Researcher: The target is a ribbon-helix-helix CopG domain-containing protein: MKTVTTRIPEDDEELLAELEAELTADRSEVLRRLIRDGLDEWRREKALDGLRNHELTIRRAAEIADVPYVEMVTLAAEEGIDVGYSTDDLERDLGRI

The starting nanobody is: EVQLVESGGGVVQPGGSLRLSCAASGFTFSDYGMSWVRQAPGKGPEWVSWISGKRGRTFYADSVKGRFTISRDNSKNTLYLQMNSLRPEDTALYYCATDLEDYPFFISSSQGTLVTVSS

Predicted complex (target, then binder):
């Protein structure tokens, strides 16, 4: 476990305290959750950019975004990214089991 | 050789619970995400849930959210699915799968484990 220290604006502190109360969780727990969510969103966008630029395969993008393959296909479709693999193709591949 | 062996299926009444297990061997289990997939009689396969290799991040199909919990024990190379509040539509043959580079899913067992939910 590593310690990271920073200062935050007063308005953000007030919202953080509100969230602590809502979740009935201490500040460290809430901060860890917020950081995890922010990093997950950043990884997702990085994966989508890689697909958009044809720099990544779906498999590699899913690994970067830390999501299941089926979710990565769904995310790419929602963003209008043509990866040459559709939801119909996924249903067909699942049917091979 | 990669092997995935499912167990824990059975017959339960609606509202009941079951816990499925998947014993994995032949690869570095902790490096790969794992899924549960099910196939109901007369229907195509349906992806159910996924868990990441190291962080334990989880995803669920809408049909099972709030009722099913996926988990893994990397020290035992075992994947689990806790199924609560079971419904007749959950009746299916359940398979575990691993994230392999060549296919969206790799399932080594043709047997799976059968879950039947009926009164």
């Amino acid at each position: 476990m590593k310690t990271v220290t920073t200062r935050i604006p007063e308005d953000d502190e007030e919202l953080l305290a509100e969230l602590e109360a809502e979740l009935t969780a201490d500040r460290s727990e809430v901060l860890r959750r917020l950081i995890r969510d922010g990093l997950d969103e950043w990884r997702r966008e990085k994966a989508l950019d890689g697909l958009r630029n044809h720099e990544l395969t779906i498999r590699r993008a899913a690994e970067i975004a830390d999501v299941p393959y089926v979710e990565m296909v769904t995310l790419a479709a929602e963003e209008g990214i043509d990866v040459g693999y559709s939801t119909d193709d996924l249903e067909r591949d699942l049917g091979r089991i | 050789e990669v092997q995935l062996v499912e167990s824990g299926g059975g017959v339960v009444q609606p509202g009941g619970s079951l816990r499925l297990s998947c014993a994995a061997s032949g690869f570095t289990f902790s490096d790969y995400g794992m899924s549960w997939v099910r196939q109901a009689p007369g229907k195509g396969p349906e992806w159910v849930s996924w868990i990441s290799g190291k962080r334990g991040r989880t995803f669920y199909a809408d049909s099972v959210k709030g009722r099913f919990t996926i988990s893994r024990d990397n020290s035992k190379n075992t994947l689990y699915l806790q199924m609560n509040s079971l419904r007749p539509e959950d009746t299916a043959l359940y398979y575990c799968a691993t994230d392999l580079e060549d296919y969206p899913f790799f399932i080594s067992s043709s047997q799976g484990t059968l879950v039947t939910v009926s009164s």

Where do they meet?

Modeller: All structures and binding outcomes here are computed, with nothing measured. Numbering runs sequentially along each chain. Binder Trp47, Trp50 and Phe59 cover the target's Asp66–Pro68 loop and the helix after it. Binder Arg55 and Arg57 face target Asp40 and Asp66, while the nanobody's CDR3 loop holds target Arg59. Nonpolar binder residues meet target Leu94 and Ile97.

Researcher: With that nanobody as the template, what does Tyr32→His + Gly33→Tyr + Lys54→Arg + Tyr103→Gly do?

Modeller: Only Tyr103 has steady contacts, lying against target Arg96 and hydrogen-bonding through its backbone to target Arg59. Predicted binding is greatly reduced. The variant has no reliable pose, so contacts cannot explain the loss.

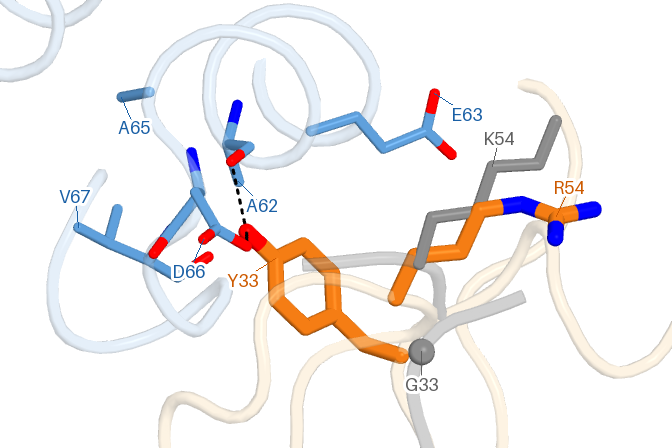
Gly33→Tyr and Lys54→Arg, with old side chains gray and new ones orange, near target Ala65, Asp66 and Val67 in blue. Here and below, any dashes link polar atoms that lie close in one sampled model; the description keeps to bonds found in a majority of the models.

Researcher: And Asp99→Tyr + Ile107→Trp?

Modeller: Asp99 forms a salt bridge with target Arg59, and Ile107 touches target Ile97. The pair is computed to be unfavorable, with uncertain placement. Either lost charge or added bulk could be responsible.

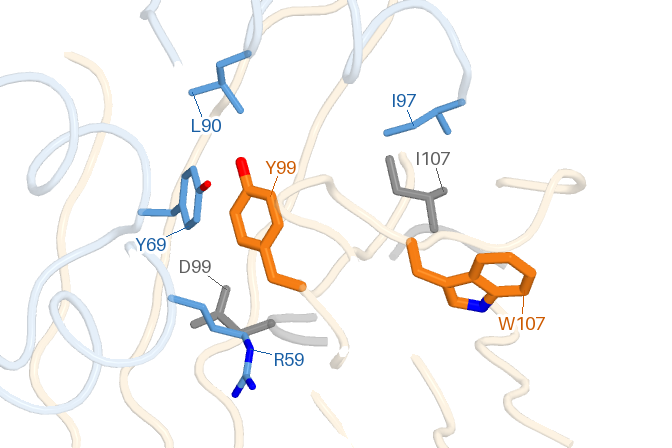
Asp99→Tyr and Ile107→Trp with target Arg59, Tyr69 and Ile97.

Researcher: What about Phe59→Tyr + Asp99→Ser?

Modeller: Binder Phe59 rests on target Val67, Pro68 and Glu71, while Asp99 pairs with target Arg59. This is predicted to diminish binding sharply, and no dependable pose emerges. Serine cannot keep the salt bridge, though tyrosine's hydroxyl may also fit poorly.

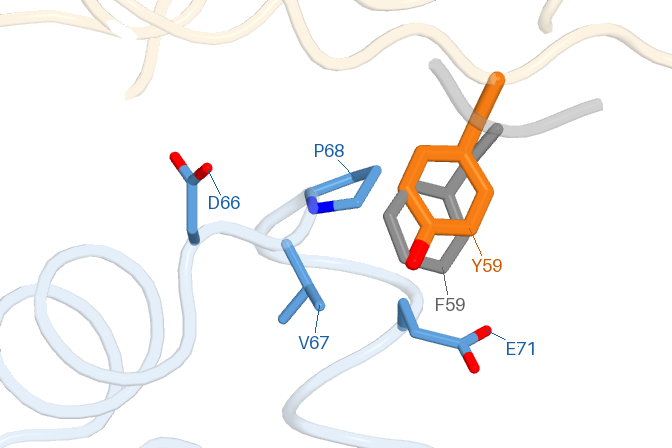
Phe59→Tyr beside target Val67, Pro68 and Glu71.

Researcher: Arg55→Asp + Arg57→Tyr + Leu100→Ile + Phe105→Met?

Modeller: Both arginines engage target Asp40 and Asp66, Leu100 grazes target Arg59, and Phe105 touches target Val70 and Leu94. Predicted binding is greatly reduced. The pose is unresolved, but removing positive charges and adding a negative one probably suits this acidic patch badly.

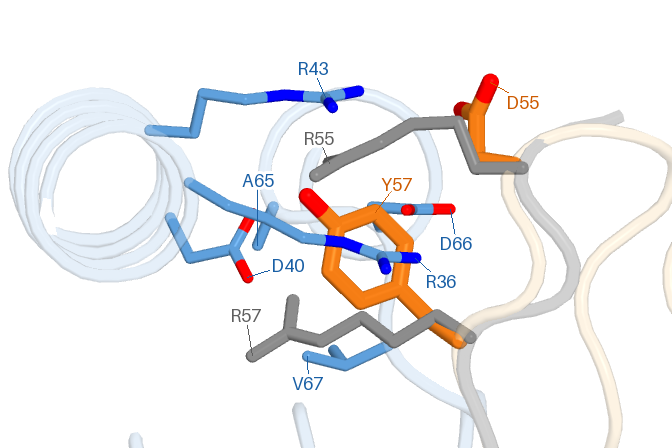
Arg55→Asp and Arg57→Tyr, overlaid on the template's pose, near target Asp40 and Asp66.

Researcher: How does Pro104→Trp + Phe105→Val fare?

Modeller: Pro104 touches target Tyr69 and Asp93, and its backbone bonds to target Arg59. Phe105 covers target Val70 and Leu94. Predicted binding is reduced, without a settled pose. Replacing rigid proline may reshape the loop, and valine may be too short.

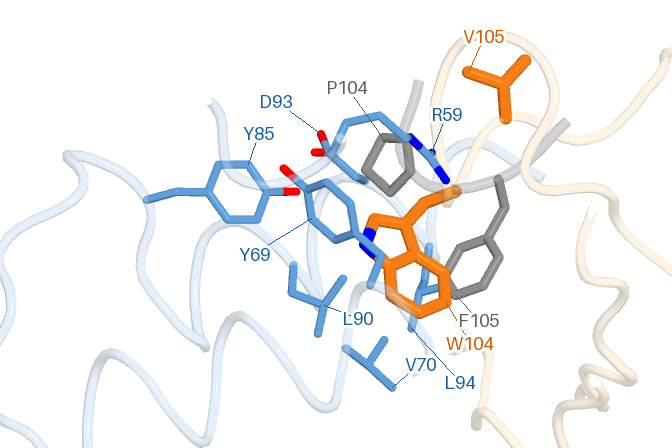
Pro104→Trp and Phe105→Val, overlaid on the template's pose, with target Tyr69, Val70 and Leu94.

Researcher: What about just Tyr32→His + Gly33→Tyr?

Modeller: Neither original residue steadily touches the target. The pair is computed to be strongly unfavorable, with no trustworthy pose. These two therefore suffice for a large loss without the first variant's other substitutions, perhaps because position 33 lacks room for a ring.

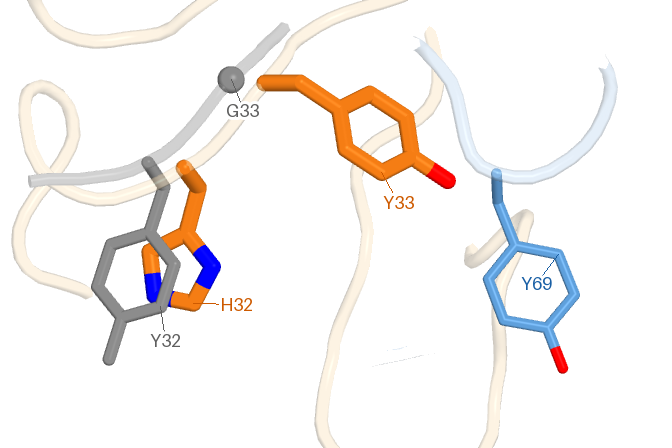
Tyr32→His and Gly33→Tyr with target Tyr69.

Researcher: And Tyr103→Gly + Ile107→Val?

Modeller: Tyr103 contacts target Arg59 and Arg96, and Ile107 meets target Ile97. Predicted binding is improved, making this the template. Gly103 keeps the backbone bond to target Arg59 but loses the Arg96 contact, and Val107 has no steady partner. Those contacts don't explain the gain, though glycine might let the loop settle more easily.

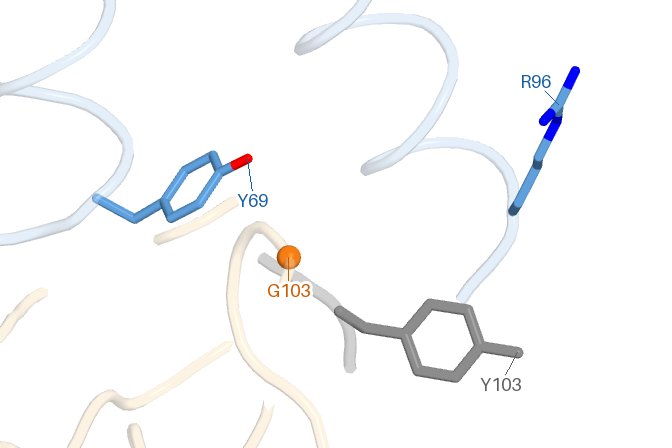
Tyr103→Gly near target Tyr69 and Arg96.

Researcher: What does Trp50→Tyr + Asp99→Glu do?

Modeller: Trp50 lies across target Asp66, Val67 and Pro68, and Asp99 pairs with target Arg59. Predicted binding is sharply reduced, leaving the placement uncertain. Aromatic character and charge are both conserved, so ring size or side-chain length probably matters.

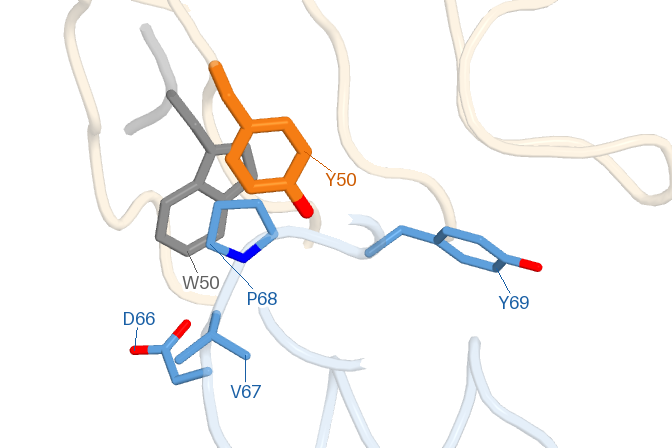
Trp50→Tyr beside target Asp66, Val67 and Pro68.

Researcher: Gly53→Ser + Lys54→Ser + Glu101→Asp + Gly103→Tyr?

Modeller: Gly53 and Lys54 lack steady contacts, while the backbones of Glu101 and Gly103 bond to target Arg59. The set is computed to be highly unfavorable and gives no reliable pose. Restoring Tyr103 may undo the earlier gain, but its effect isn't isolated.

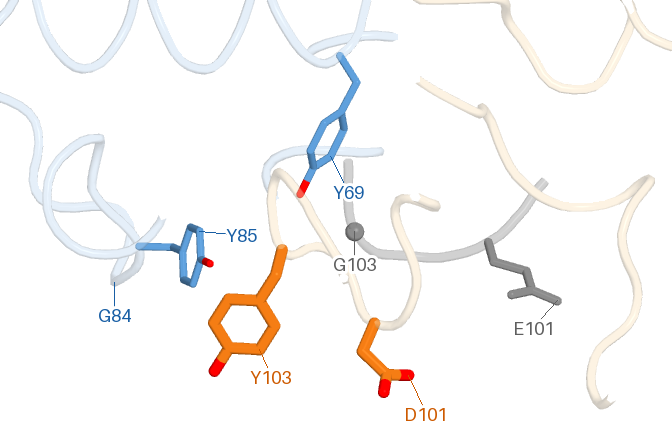
Glu101→Asp and Gly103→Tyr with target Tyr69 and Tyr85.

Researcher: How about Arg57→Tyr + Phe59→Leu?

Modeller: Arg57 forms a salt bridge with target Asp40 and hydrogen-bonds to the target backbone at Ala65 and Asp66. Phe59 covers target Val67, Pro68 and Glu71. Predicted binding is greatly reduced, with no clear pose. Tyrosine probably cannot replace arginine's polar network, and leucine offers less flat surface.

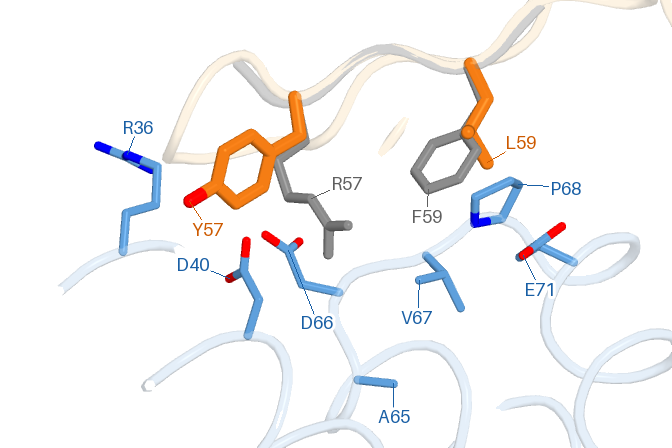
Arg57→Tyr and Phe59→Leu, overlaid on the template's pose, near target Asp40, Asp66 and Pro68.

Researcher: And Arg55→Gly + Gly103→Leu?

Modeller: Arg55 pairs with target Asp40 and Asp66, close to the like charges of target Arg36 and Arg43. Gly103 bonds to target Arg59. The variant is predicted to diminish binding greatly and cannot be placed reliably. Glycine may sacrifice the salt bridges without compensation, or leucine may strain CDR3.

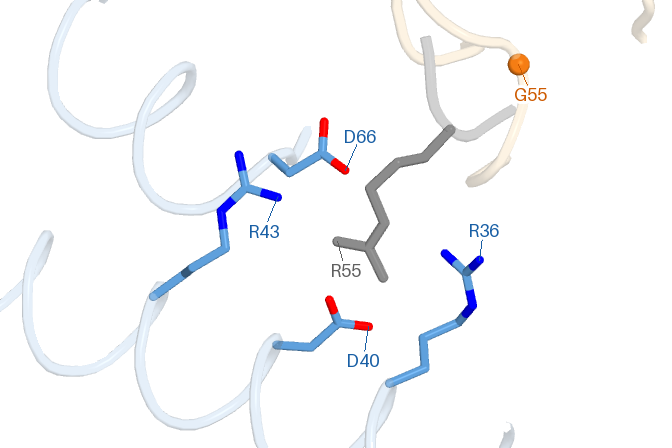
Arg55→Gly, overlaid on the template's pose, with target Arg36, Asp40, Arg43 and Asp66.

Researcher: What about Ser52→Gly + Glu101→Gly?

Modeller: Ser52 brushes target Asp66, and Glu101's backbone bonds to target Arg59. The pair is predicted to boost binding and joins the template. The glycines only graze those same partners, so the benefit may come from loop conformation.

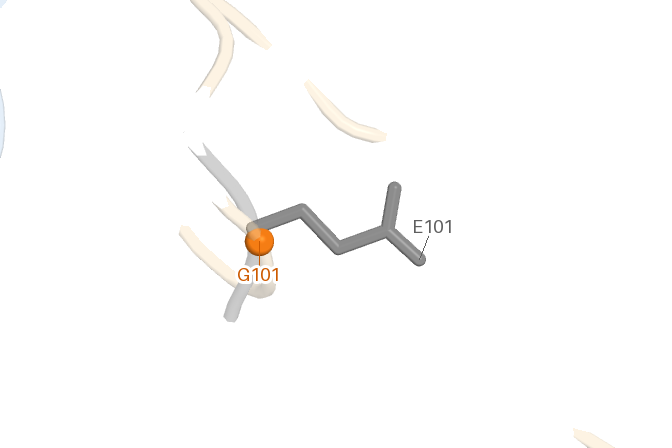
Glu101→Gly, with no target residue near enough to draw.

Researcher: Gly53→Ser + Arg55→Tyr?

Modeller: Gly53 has no steady partner. Arg55 pairs with target Asp40 and Asp66 and now also touches target Arg36. Predicted binding is reduced. Tyr55 rests against target Arg43 and Ser53 makes no lasting contact, while binder Arg57 loses packing against target Asp40 and gains a salt bridge to target Asp66. That apparently fails to repay Arg55's lost salt bridges.

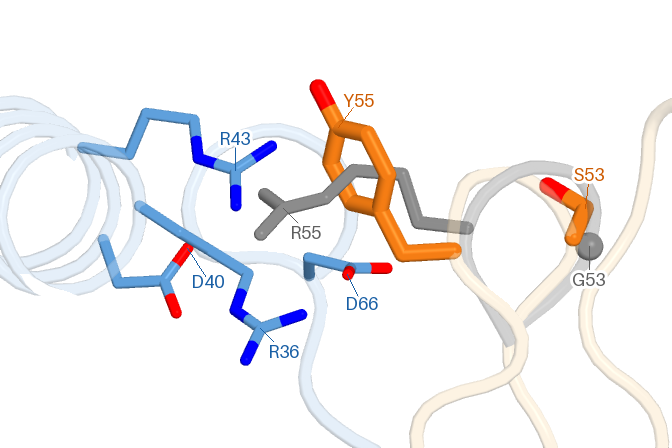
Gly53→Ser and Arg55→Tyr near target Arg36, Asp40 and Arg43.

Researcher: How does Gly52→Ser + Gly101→Asp + Phe106→Tyr + Val107→Leu fare?

Modeller: The glycines graze target Asp66 and Arg59, Phe106 has no steady contact, and Val107 touches target Ile97 in this template. Predicted binding is essentially unchanged, so the template stays. Asp101 gains a backbone bond to target Arg59, and the other positions keep their contacts. The substitutions may be tolerated, or their effects may cancel.

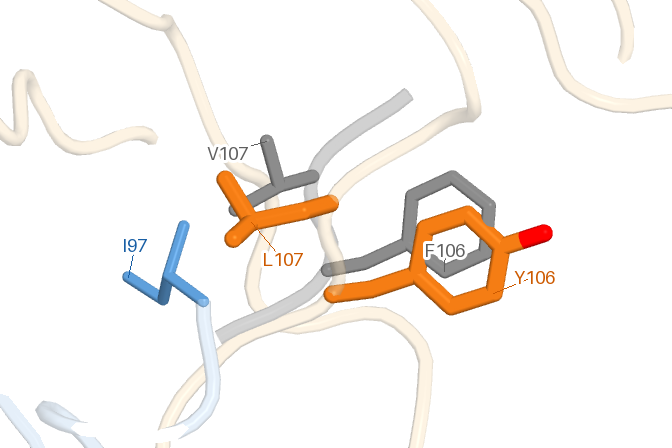
Phe106→Tyr and Val107→Leu with target Ile97.

Researcher: And Gly33→Tyr + Leu100→Gln + Gly101→Asp + Phe106→Tyr?

Modeller: Only Gly101 has even a light contact, with target Arg59. This is computed to be strongly unfavorable, and the pose is unresolved. Every variant carrying Tyr33 has fared similarly, which suggests crowding, although it never appears alone.

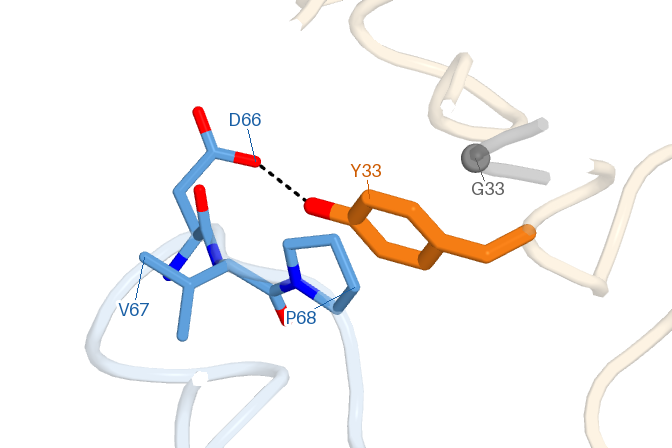
Gly33→Tyr near target Asp66, Val67 and Pro68.

Researcher: Gly101→Asp + Asp102→Ser + Gly103→His + Phe105→Pro?

Modeller: Gly101 and Asp102 skim target Arg59, with Asp102 also brushing target Tyr69. Gly103 bonds to that arginine, and Phe105 meets target Leu94. Predicted binding is greatly reduced. Pro105 still touches target Leu94, but the other new residues only graze target Arg59, which loses its salt bridge to binder Asp99 and its backbone bonds to binder positions 103 and 104. The loop has probably lost the shape that holds it.

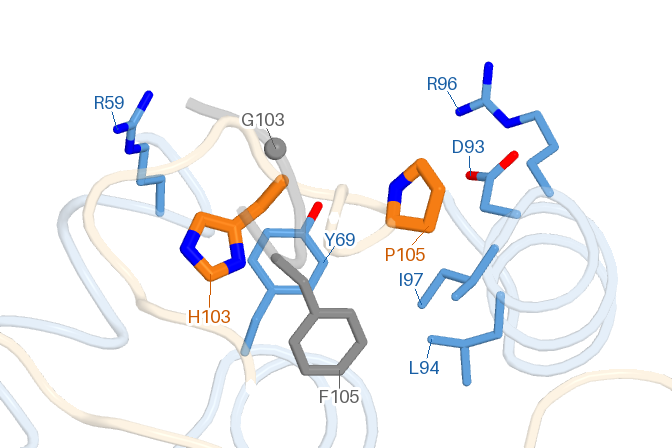
Gly103→His and Phe105→Pro, with the template overlaid on the variant's pose, near target Arg59 and Leu94.

Researcher: What about Gly52→Val + Arg57→Lys?

Modeller: Gly52 brushes target Asp66, and Arg57 links target Asp40, Ala65 and Asp66. The pair is predicted to diminish binding severely, with no dependable placement. Lysine keeps the charge but may miss arginine's spread of hydrogen bonds, and branched valine may crowd the loop.

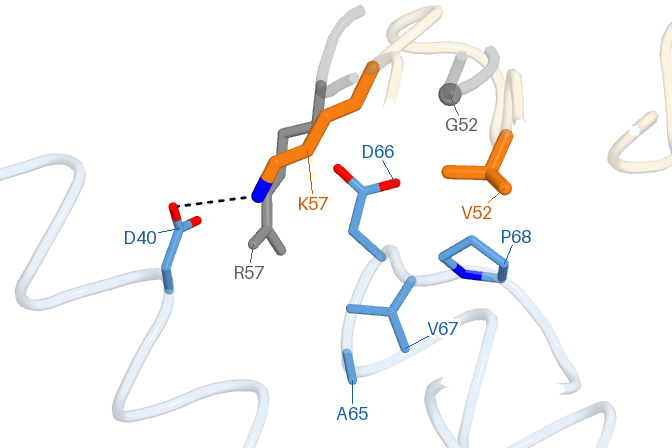
Gly52→Val and Arg57→Lys beside target Asp40, Ala65 and Asp66.

Researcher: What does Trp50→Tyr + Asp99→Glu do on the current template?

Modeller: Trp50 still covers target Asp66 to Pro68, and Asp99 still pairs with target Arg59. Predicted binding is again greatly reduced, without a reliable pose. The added glycines apparently don't relax the fit required here.

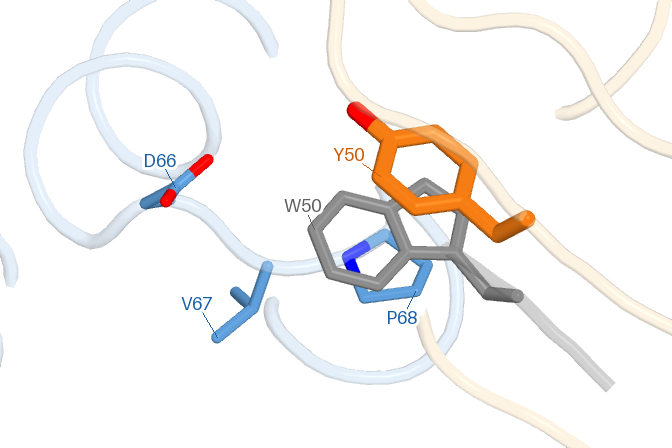
Trp50→Tyr with target Asp66, Val67 and Pro68.

Researcher: And Gly53→Ser + Lys54→Gly + Arg55→Tyr + Asp102→Glu?

Modeller: Gly53 and Lys54 lack steady contacts, Arg55 pairs with target Asp40 and Asp66 beside target Arg36 and Arg43, and Asp102 grazes target Arg59 and Tyr69. The combination is computed to be favorable and becomes the template. Tyr55 lies against target Arg36 and Asp40, hydrogen-bonding to the latter, while contacts at the other three positions stay as they were. A neutral ring plausibly avoids repulsion from the target's arginines. However, Ser53 and Tyr55 were unfavorable as a pair, so the gain depends on Gly54, Glu102 or both. Neighbouring Gly54 may help orient the ring.

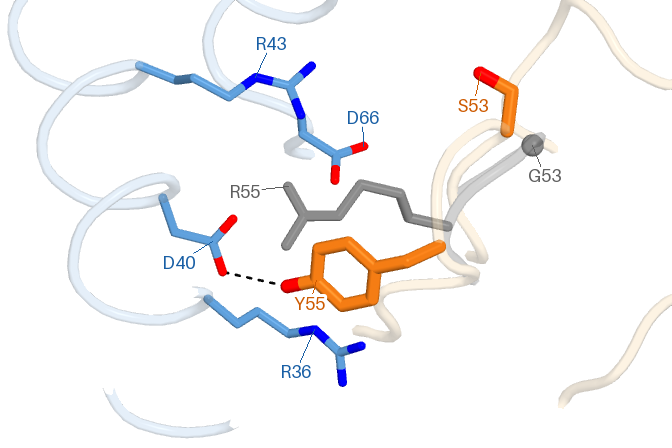
Gly53→Ser and Arg55→Tyr with target Arg36, Asp40, Arg43 and Asp66.

Researcher: Which design is best overall?

Modeller: This latest template: EVQLVESGGGVVQPGGSLRLSCAASGFTFSDYGMSWVRQAPGKGPEWVSWIGSGYGRTFYADSVKGRFTISRDNSKNTLYLQMNSLRPEDTALYYCATDLGEGPFFVSSSQGTLVTVSS

It carries Ser52→Gly + Gly53→Ser + Lys54→Gly + Arg55→Tyr + Glu101→Gly + Asp102→Glu + Tyr103→Gly + Ile107→Val. Predicted binding is greatly improved over the start, with moderate confidence in the modelled interface.

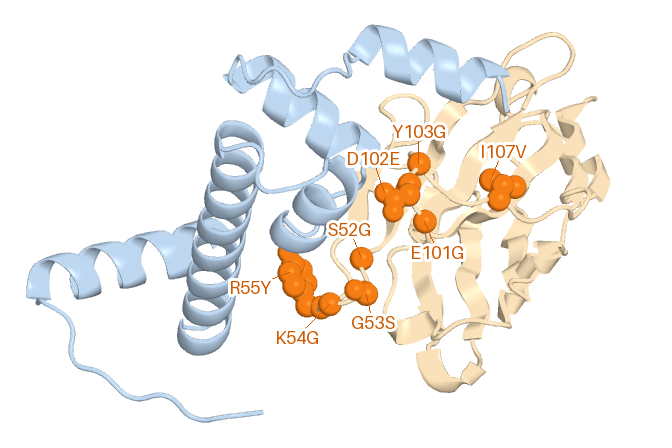
The final complex, with the target pale blue, the binder pale orange and side chains that differ from the start as orange spheres.

Researcher: What does this target want from a binder?

Modeller: The predictions favor aromatic Trp47, Trp50 and Phe59 around target Pro68, with nonpolar Pro45 and Phe105 against target Leu94 and Ile97. They favor Arg57 for target Asp40 and the target backbone at Ala65 and Asp66. Target Arg59 is best served by the short acid Asp99 and by CDR3 backbone hydrogen bonds, in a loop with Gly101, Gly103 and Pro104. Binder position 55 suits a side chain that engages target Asp40, either arginine or, with suitable accompanying substitutions, tyrosine.

Because the substitutions come in groups, individual rules remain inferences. The predictions argue against bulk at binder positions 33 and 103, an acid at 55, and even conservative replacements of Trp50, Arg57, Phe59 or Asp99.